# Substitutions in a nanobody designed against a DUF1844 domain-containing protein

The target is a DUF1844 domain-containing protein from an Acidobacteriota bacterium.

Target sequence: MSHPTWHELYNAALIEFDLAKLPERVEATCQAIHQHRVQKGHTLSAEERKELDDALRVLFTLMQRAA

Starting nanobody, numbered sequentially along the chain: QVQLQESGGGLVQAGGSLTLSCAVSGLTSSIYAVGWFRQAPGKEREFVAAIIWSVDYPYYTDSVKGRFTISRDNAKNTVFLQMNSLKPEDTAVYYCAAFLRGGGPNPERRRDYDYWGQGTQVTVSS

The predicted pose of the binder on its target:
């Protein structure tokens, strides 16, 4: 079974024009980011951790502006 | 497919202010981020600031936080870099660049930018 990566989900959320779908896309991306952190555990580099944190901040801003 | 043209550079006294503009045209729906980079003589081109296109979310390098503001016009085809409290160390050629969709979320890496303007000189005198 193939699942979209957190990065693919992130990009999809940023181009979602249907505001009714946006919360679902943002939540799916947040869940994928969480699962990525769990799967990688201590092997996440500092750079990767910053990238995931930055992605969450952008998604939070996106949800605030859409509200 | 994306064109970028900088303007607004010049000579300014330390402590002064300057606004750079970047006119963005072409296939702008493909843009993830627009960024500003600068290159001082004898140094490598370094990240200054970027804006995430779809949400107007800003990023800044540490040395410019609190002094520089990146923004976008209401028509969303011009990106501005407002530079306040300028220092001689800010002297450089400033380049506007576009990072296309499908890349990573981090807009700070020079190598991820596909389209570049020609640059505009900023000179800060003491």
């Amino acid at each position: 079974m193939s699942h979209p990566t957190w990065h693919e989900l992130y990009n999809a959320a940023l181009i979602e024009f249907d505001l009714a779908k946006l919360p679902e896309r943002v939540e799916a991306t947040c869940q994928a980011i969480h699962q990525h952190r769990v799967q990688k555990g201590h092997t996440l580099s500092a750079e990767e951790r910053k990238e995931l944190d930055d992605a969450l901040r952008v998604l939070f801003t996106l949800m605030q502006r859409a509200a | 497919q994306v064109q970028l043209q900088e303007s607004g550079g010049g000579l300014v006294q330390a402590g002064g202010s300057l606004t750079l503009s970047c006119a963005v045209s072409g296939l702008t729906s493909s843009i993830y981020a627009v960024g500003w980079f600068r290159q001082a003589p004898g140094k490598e081109r370094e990240f200054v600031a970027a804006i995430i296109w779809s949400v107007d979310y800003p990023y800044y390098t540490d040395s410019v936080k609190g002094r520089f503001t990146i923004s976008r016009d209401n028509a969303k085809n011009t990106v501005f870099l407002q530079m306040n409290s300028l220092k001689p160390e800010d002297t450089a050629v400033y380049y506007c660049a576009a990072f296309l969709r499908g890349g990573g979320p981090n807009p700070e890496r020079r190598r991820d930018y596909d389209y570049w303007g020609q640059g505009t000189q900023v000179t800060v005198s003491s």

All structures and changes in binding described here are computed predictions, and none has been confirmed by measurement.

## D56->G

There is reason to expect that D56->G weakens binding relative to the starting nanobody, which is the first parent. The substitution removes a negative charge from CDR2 and frees the backbone. Neither sequence is placed on the target with confidence, so no contact explains the difference.

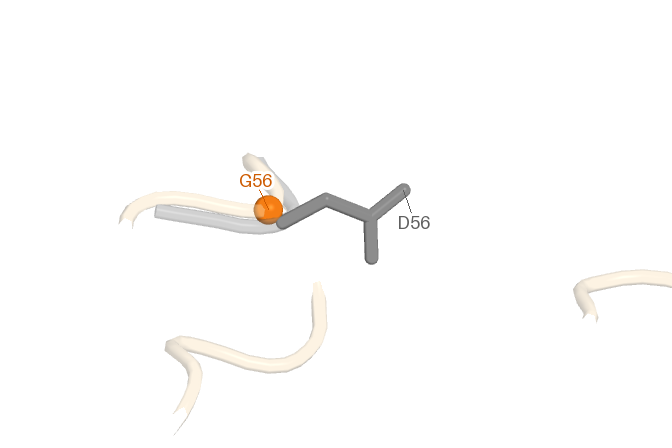
D56->G, with the old binder laid onto the new pose and no target residue near enough to draw; close-ups show old side chains in gray, new ones in orange and target residues in blue. Each close-up shows one of several predicted models, with close polar atoms joined by dashes; the text goes by what most predictions agree on, which may be fewer bonds.

## Y32->K, S54->Y and G104->S

Combining Y32->K, S54->Y and G104->S lowers predicted affinity. CDR1 trades an aromatic ring for a positive charge, CDR2 gains a ring, and CDR3 loses a glycine. The binding mode remains uncertain, and the loss cannot be assigned to any one substitution.

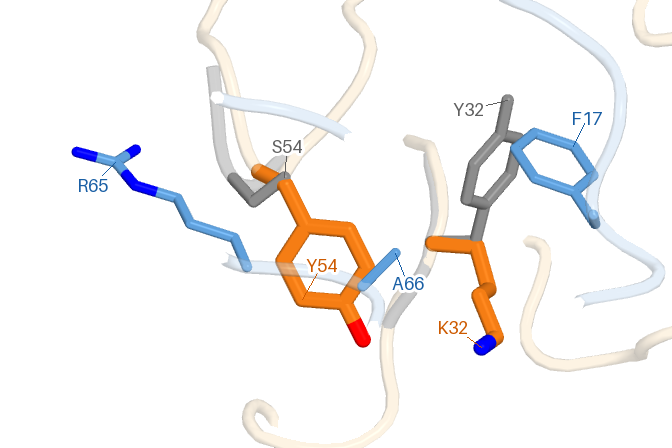
Y32->K and S54->Y near target F17, R65 and A66, with the old binder laid onto the new pose.

## R101->F

With R101->F, the nanobody is predicted to bind far more tightly. A well-defined complex now emerges, in which F101 of CDR3 lies against target N11, L14 and I15. The leucine and isoleucine offer a nonpolar helical surface, which plausibly suits a phenyl ring better than a charged arginine. This design becomes the parent.

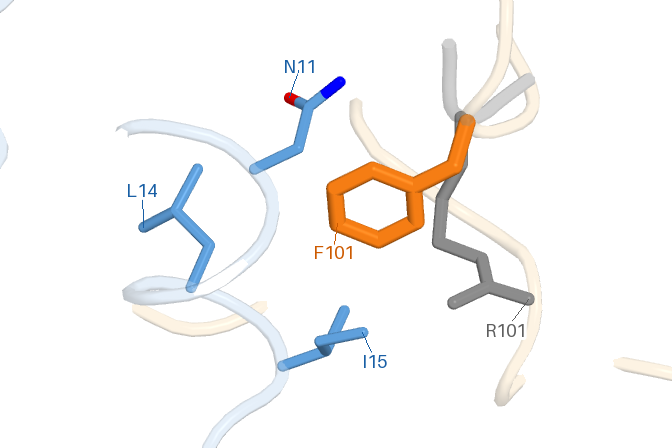
R101->F with target N11, L14 and I15.

## F101->L

The predicted outcome of F101->L is a large loss of binding. The parent's ring rests on target N11, L14 and I15, whereas the leucine design has no reliable placement. Hydrophobicity alone thus seems insufficient, and the broad, flat face of phenylalanine may be needed to cover this patch. F101 stays.

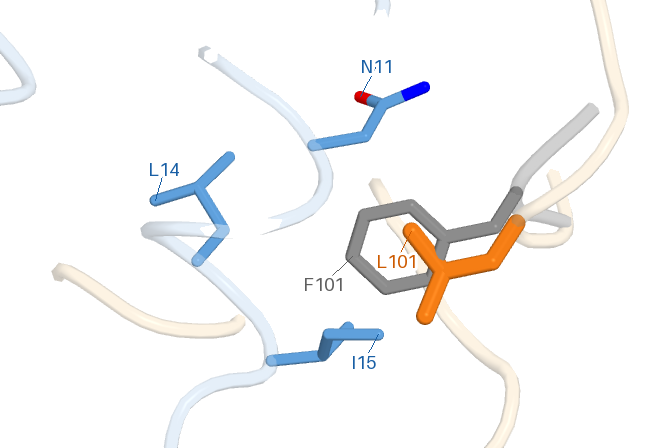
F101->L laid onto the parent's pose, with target N11, L14 and I15.

## P105->Y

P105->Y is expected to make binding much weaker. In the parent, this CDR3 proline nestles against target W6, H7 and E51; with tyrosine, the complex is no longer well defined. Proline both restrains the backbone and presents a compact nonpolar ring. Tyrosine may relax the loop, crowd the site, or both, and it is not retained.

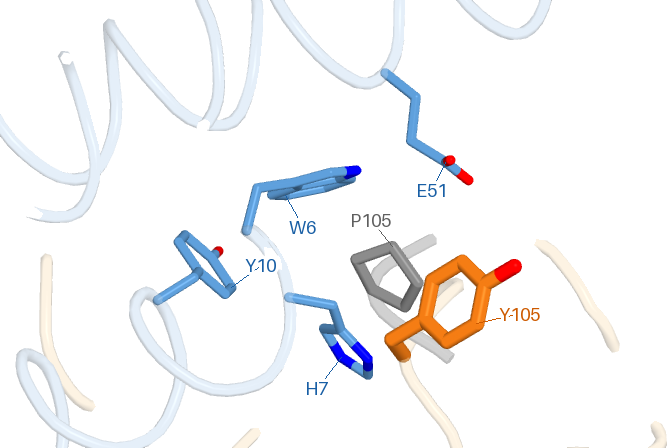
P105->Y laid onto the parent's pose, with target W6, H7, Y10 and E51.

## Y57->H

For Y57->H, computed affinity falls far below the parent's. Binder Y57, in CDR2, lies against target R57 and V58, but the histidine design has no dependable pose. A smaller, more polar ring probably covers the valine and the arginine's long side chain less well. The tyrosine is kept.

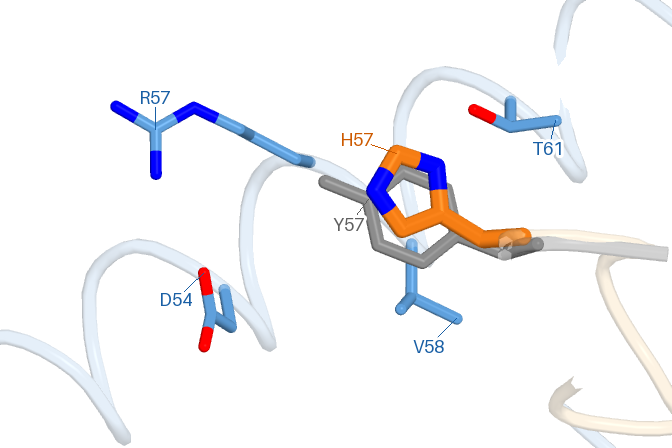
Y57->H laid onto the parent's pose, with target D54, R57, V58 and T61.

## Y32->R

The design carrying Y32->R is predicted to bind much more loosely. Binder Y32, in CDR1, forms a hydrogen bond with target Y10 and packs against both Y10 and L14. With arginine, the binding mode becomes uncertain. Arginine can donate hydrogen bonds, but its flexible, charged side chain appears a poor replacement for a phenol on this largely nonpolar surface. The parent stands.

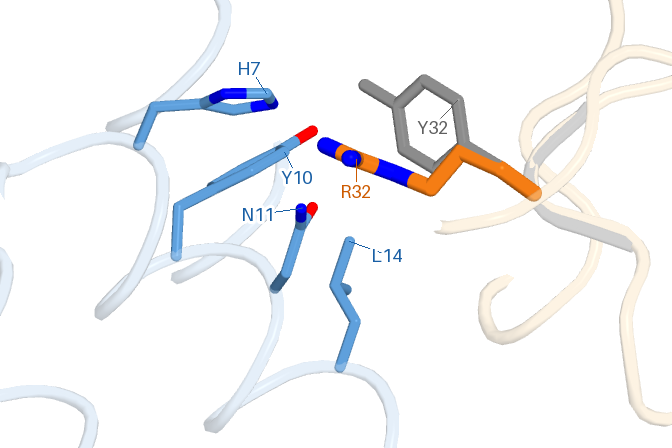
Y32->R laid onto the parent's pose, with target H7, Y10, N11 and L14.

## Y32->E, G103->S and N106->R

Together, Y32->E, G103->S and N106->R bring a large predicted loss of binding. In the parent, Y32 engages target Y10 and L14, the G103 backbone hydrogen-bonds to target H7, and N106 only grazes target E47 and E51. The new design cannot be placed reliably, although an arginine might seem to complement those glutamates. Losing Y32 could be enough to explain this, but the effects cannot be separated. None of the three is kept.

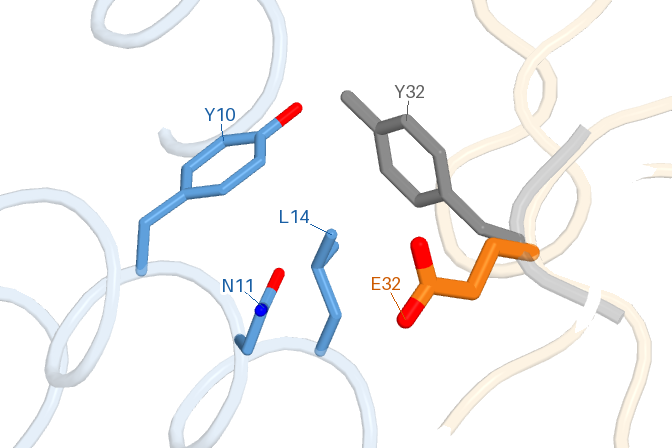
Y32->E laid onto the parent's pose, with target Y10, N11 and L14.

## G102->S

There is reason to expect that G102->S strengthens binding. Neither residue at this CDR3 position makes lasting contact with the target, and the hydrogen bond from the G103 backbone to target H7 is lost, so the contacts do not explain the gain. Serine may restrict the loop beside F101 in a useful way. This design becomes the parent.

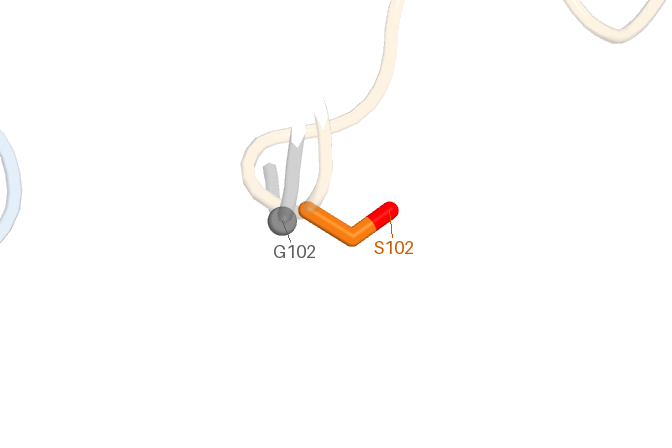
G102->S, with no target residue near enough to draw.

## D56->G with F101 and S102

In this background, D56->G sharply decreases predicted affinity. Binder D56 only brushes target R65, G56 makes no persistent contact, and the nanobody shifts on the target. So marginal a contact hardly accounts for the loss, though weaker charge attraction or a more flexible CDR2 may contribute. The parent is unchanged.

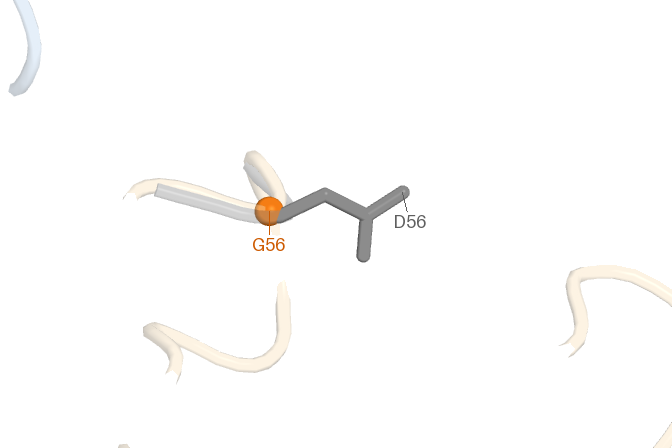
D56->G, with the old binder laid onto the new pose and no target residue near enough to draw.

## G103->I

With G103->I, modelled binding is far looser than the parent's. G103 now makes only glancing contact with target H7, yet isoleucine leaves the complex poorly defined. CDR3 may need a backbone conformation here that glycine adopts easily and a bulky, branched residue does not. G103 remains.

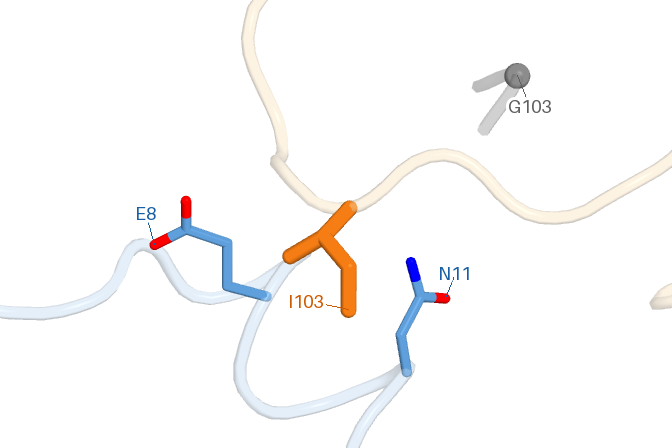
G103->I laid onto the parent's pose, with target E8 and N11.

## Y32->F

The computed outcome of Y32->F is a large loss of binding. Phenylalanine preserves the ring that meets target Y10 and L14 and removes only the hydroxyl, yet the design has no trustworthy pose. This suggests that the hydrogen bond to Y10 depends on the hydroxyl and matters alongside the packing. Tyrosine is retained.

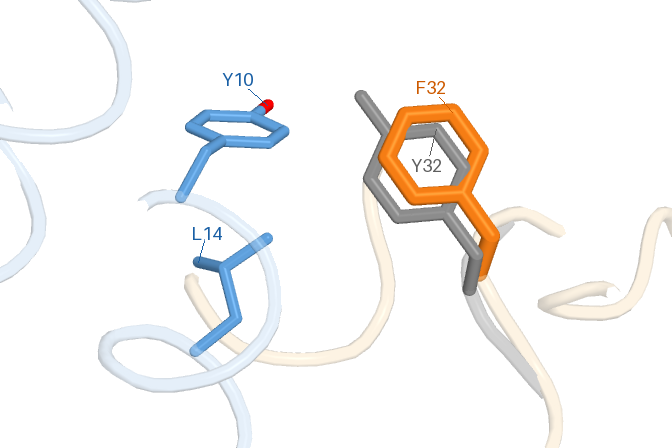
Y32->F laid onto the parent's pose, with target Y10 and L14.

## G103->N

G103->N is expected to weaken binding greatly. The parent's light contact with target H7 again gives way to an uncertain binding mode. Since polar asparagine fares as poorly as nonpolar isoleucine, the likely requirement is glycine's small size or backbone freedom. The parent keeps G103.

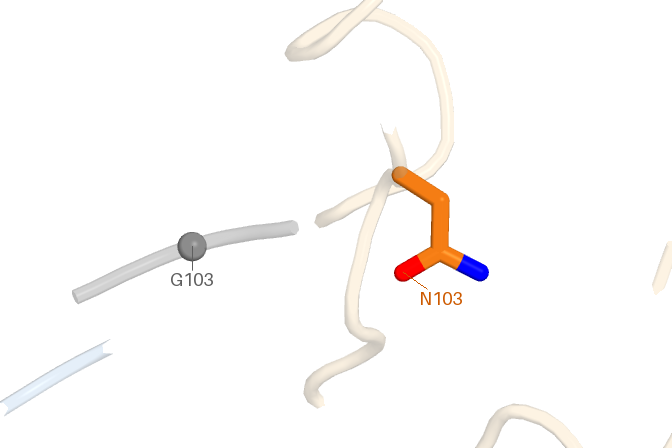
G103->N laid onto the parent's pose, with no target residue near enough to draw.

## Y59->R

For Y59->R, predicted affinity drops steeply. Binder Y59, in CDR2, rests against target D54. Arginine could in principle pair with that aspartate, but no reliable complex results. The ring's shape may matter more than charge complementarity, and nearby target K50 could repel an added positive charge. Y59 stays.

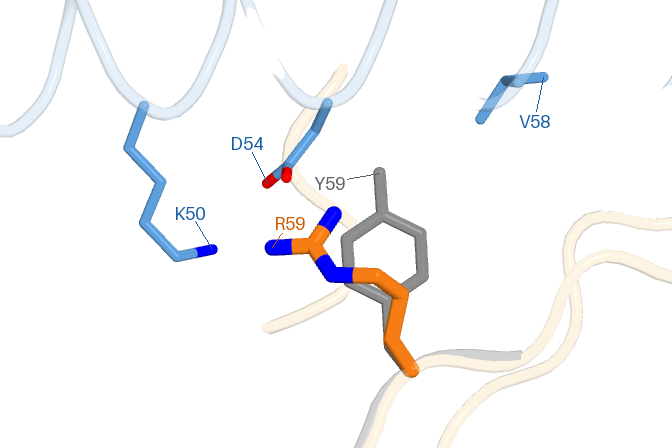
Y59->R laid onto the parent's pose, with target K50, D54 and V58.

## S54->R, D56->G and F99->H

The design combining S54->R, D56->G and F99->H is predicted to bind far more tightly. The pose shifts, and the clearest change is in CDR2. Where binder S54 scarcely reached target L14, R54 hydrogen-bonds to the backbone of L14 and E16 and packs against F17 and L62. Arginine suits such a site, where a helix gives way to a loop: its tip can donate to exposed carbonyls while its stem lies on nonpolar side chains.

Binder G56, like D56 before it, only skims target R65, and position 99 in CDR3 has no stable target contact as either residue. R54 is a plausible source of the gain, particularly as D56->G alone was unfavorable, but no design isolates it. All three substitutions pass into the new parent.

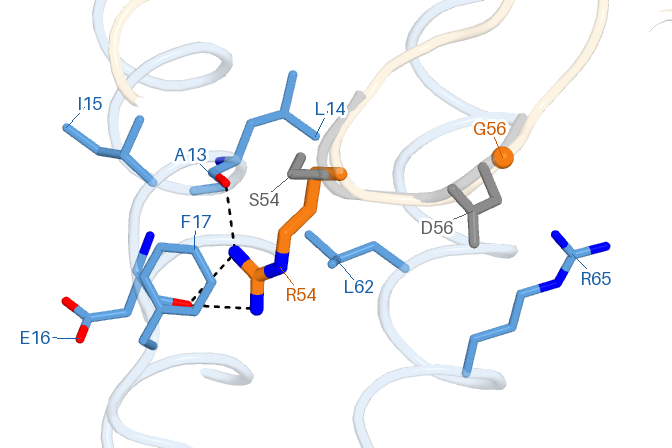
S54->R and D56->G with target A13, L14, I15, E16, F17, L62 and R65.

## R109->K

The predicted outcome of R109->K is no real change in binding. Both residues form a salt bridge from CDR3 to target E47, which suggests that positive charge matters more here than the shape of the group carrying it. With no gain, the parent keeps R109.

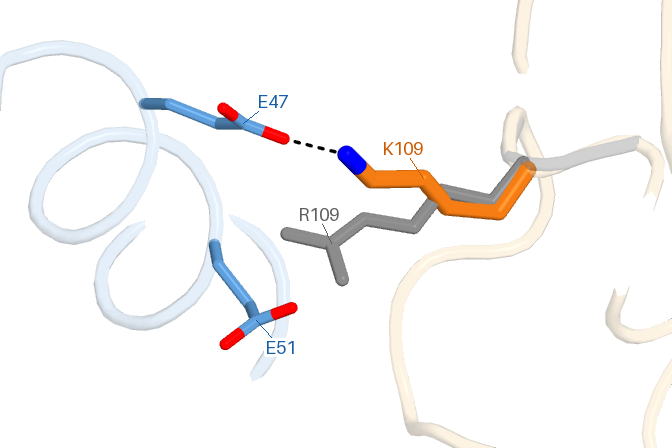
R109->K with target E47 and E51.

## G104->T

There is reason to expect that G104->T weakens binding. Threonine packs against target H7, which glycine only grazed, and the binder's S102 backbone gains a hydrogen bond to target N11. However, F101 loses its backbone hydrogen bond to N11, and P105 loses its packing on target W6 and E51. The branched side chain seems to rearrange CDR3 at a net cost, and it is not carried forward.

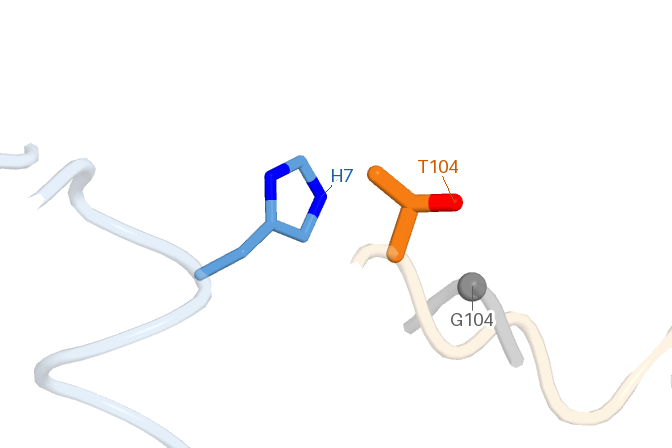
G104->T with target H7.

## The final design

The best design carries S54->R, D56->G, F99->H, R101->F and G102->S. It is predicted to bind far better than the starting nanobody, through a confidently modelled interface.

Final sequence: QVQLQESGGGLVQAGGSLTLSCAVSGLTSSIYAVGWFRQAPGKEREFVAAIIWRVGYPYYTDSVKGRFTISRDNAKNTVFLQMNSLKPEDTAVYYCAAHLFSGGPNPERRRDYDYWGQGTQVTVSS

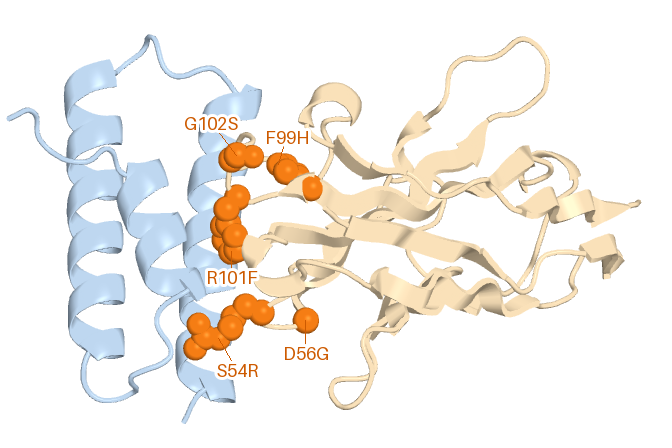
The whole final complex, with the target in pale blue, the binder in pale orange and side chains that differ from the start as orange spheres.

## What the predictions favor against this target

The predictions favor aromatic side chains on the target helix bearing Y10, N11, L14 and I15. Binder position 101 does best with phenylalanine, and position 32 with tyrosine, which offers both packing and a hydrogen bond to Y10. Compact P105 extends this surface to target W6, H7 and E51.

CDR2 covers the target's last helix. Binder I52 meets target V58, V55 packs on T61 and L62 while its backbone hydrogen-bonds to R65, and the tyrosines at 57 and 59 cover target R57, V58 and D54. Arginine at binder position 54 reaches the target's L14 and E16 backbone and packs on F17 and L62, although its benefit is seen only together with G56 and H99. Binder E108 forms a salt bridge with target K50, and position 109 forms one with target E47 as either arginine or lysine.

Within CDR3, the models favor serine at 102 and glycine at 103 and 104. They disfavor replacing the interface aromatics, even with similar residues, as well as exchanging P105 for tyrosine or introducing G56 alone. A nearby opposite charge or an added local contact is not enough to justify a substitution that disturbs the surrounding fit.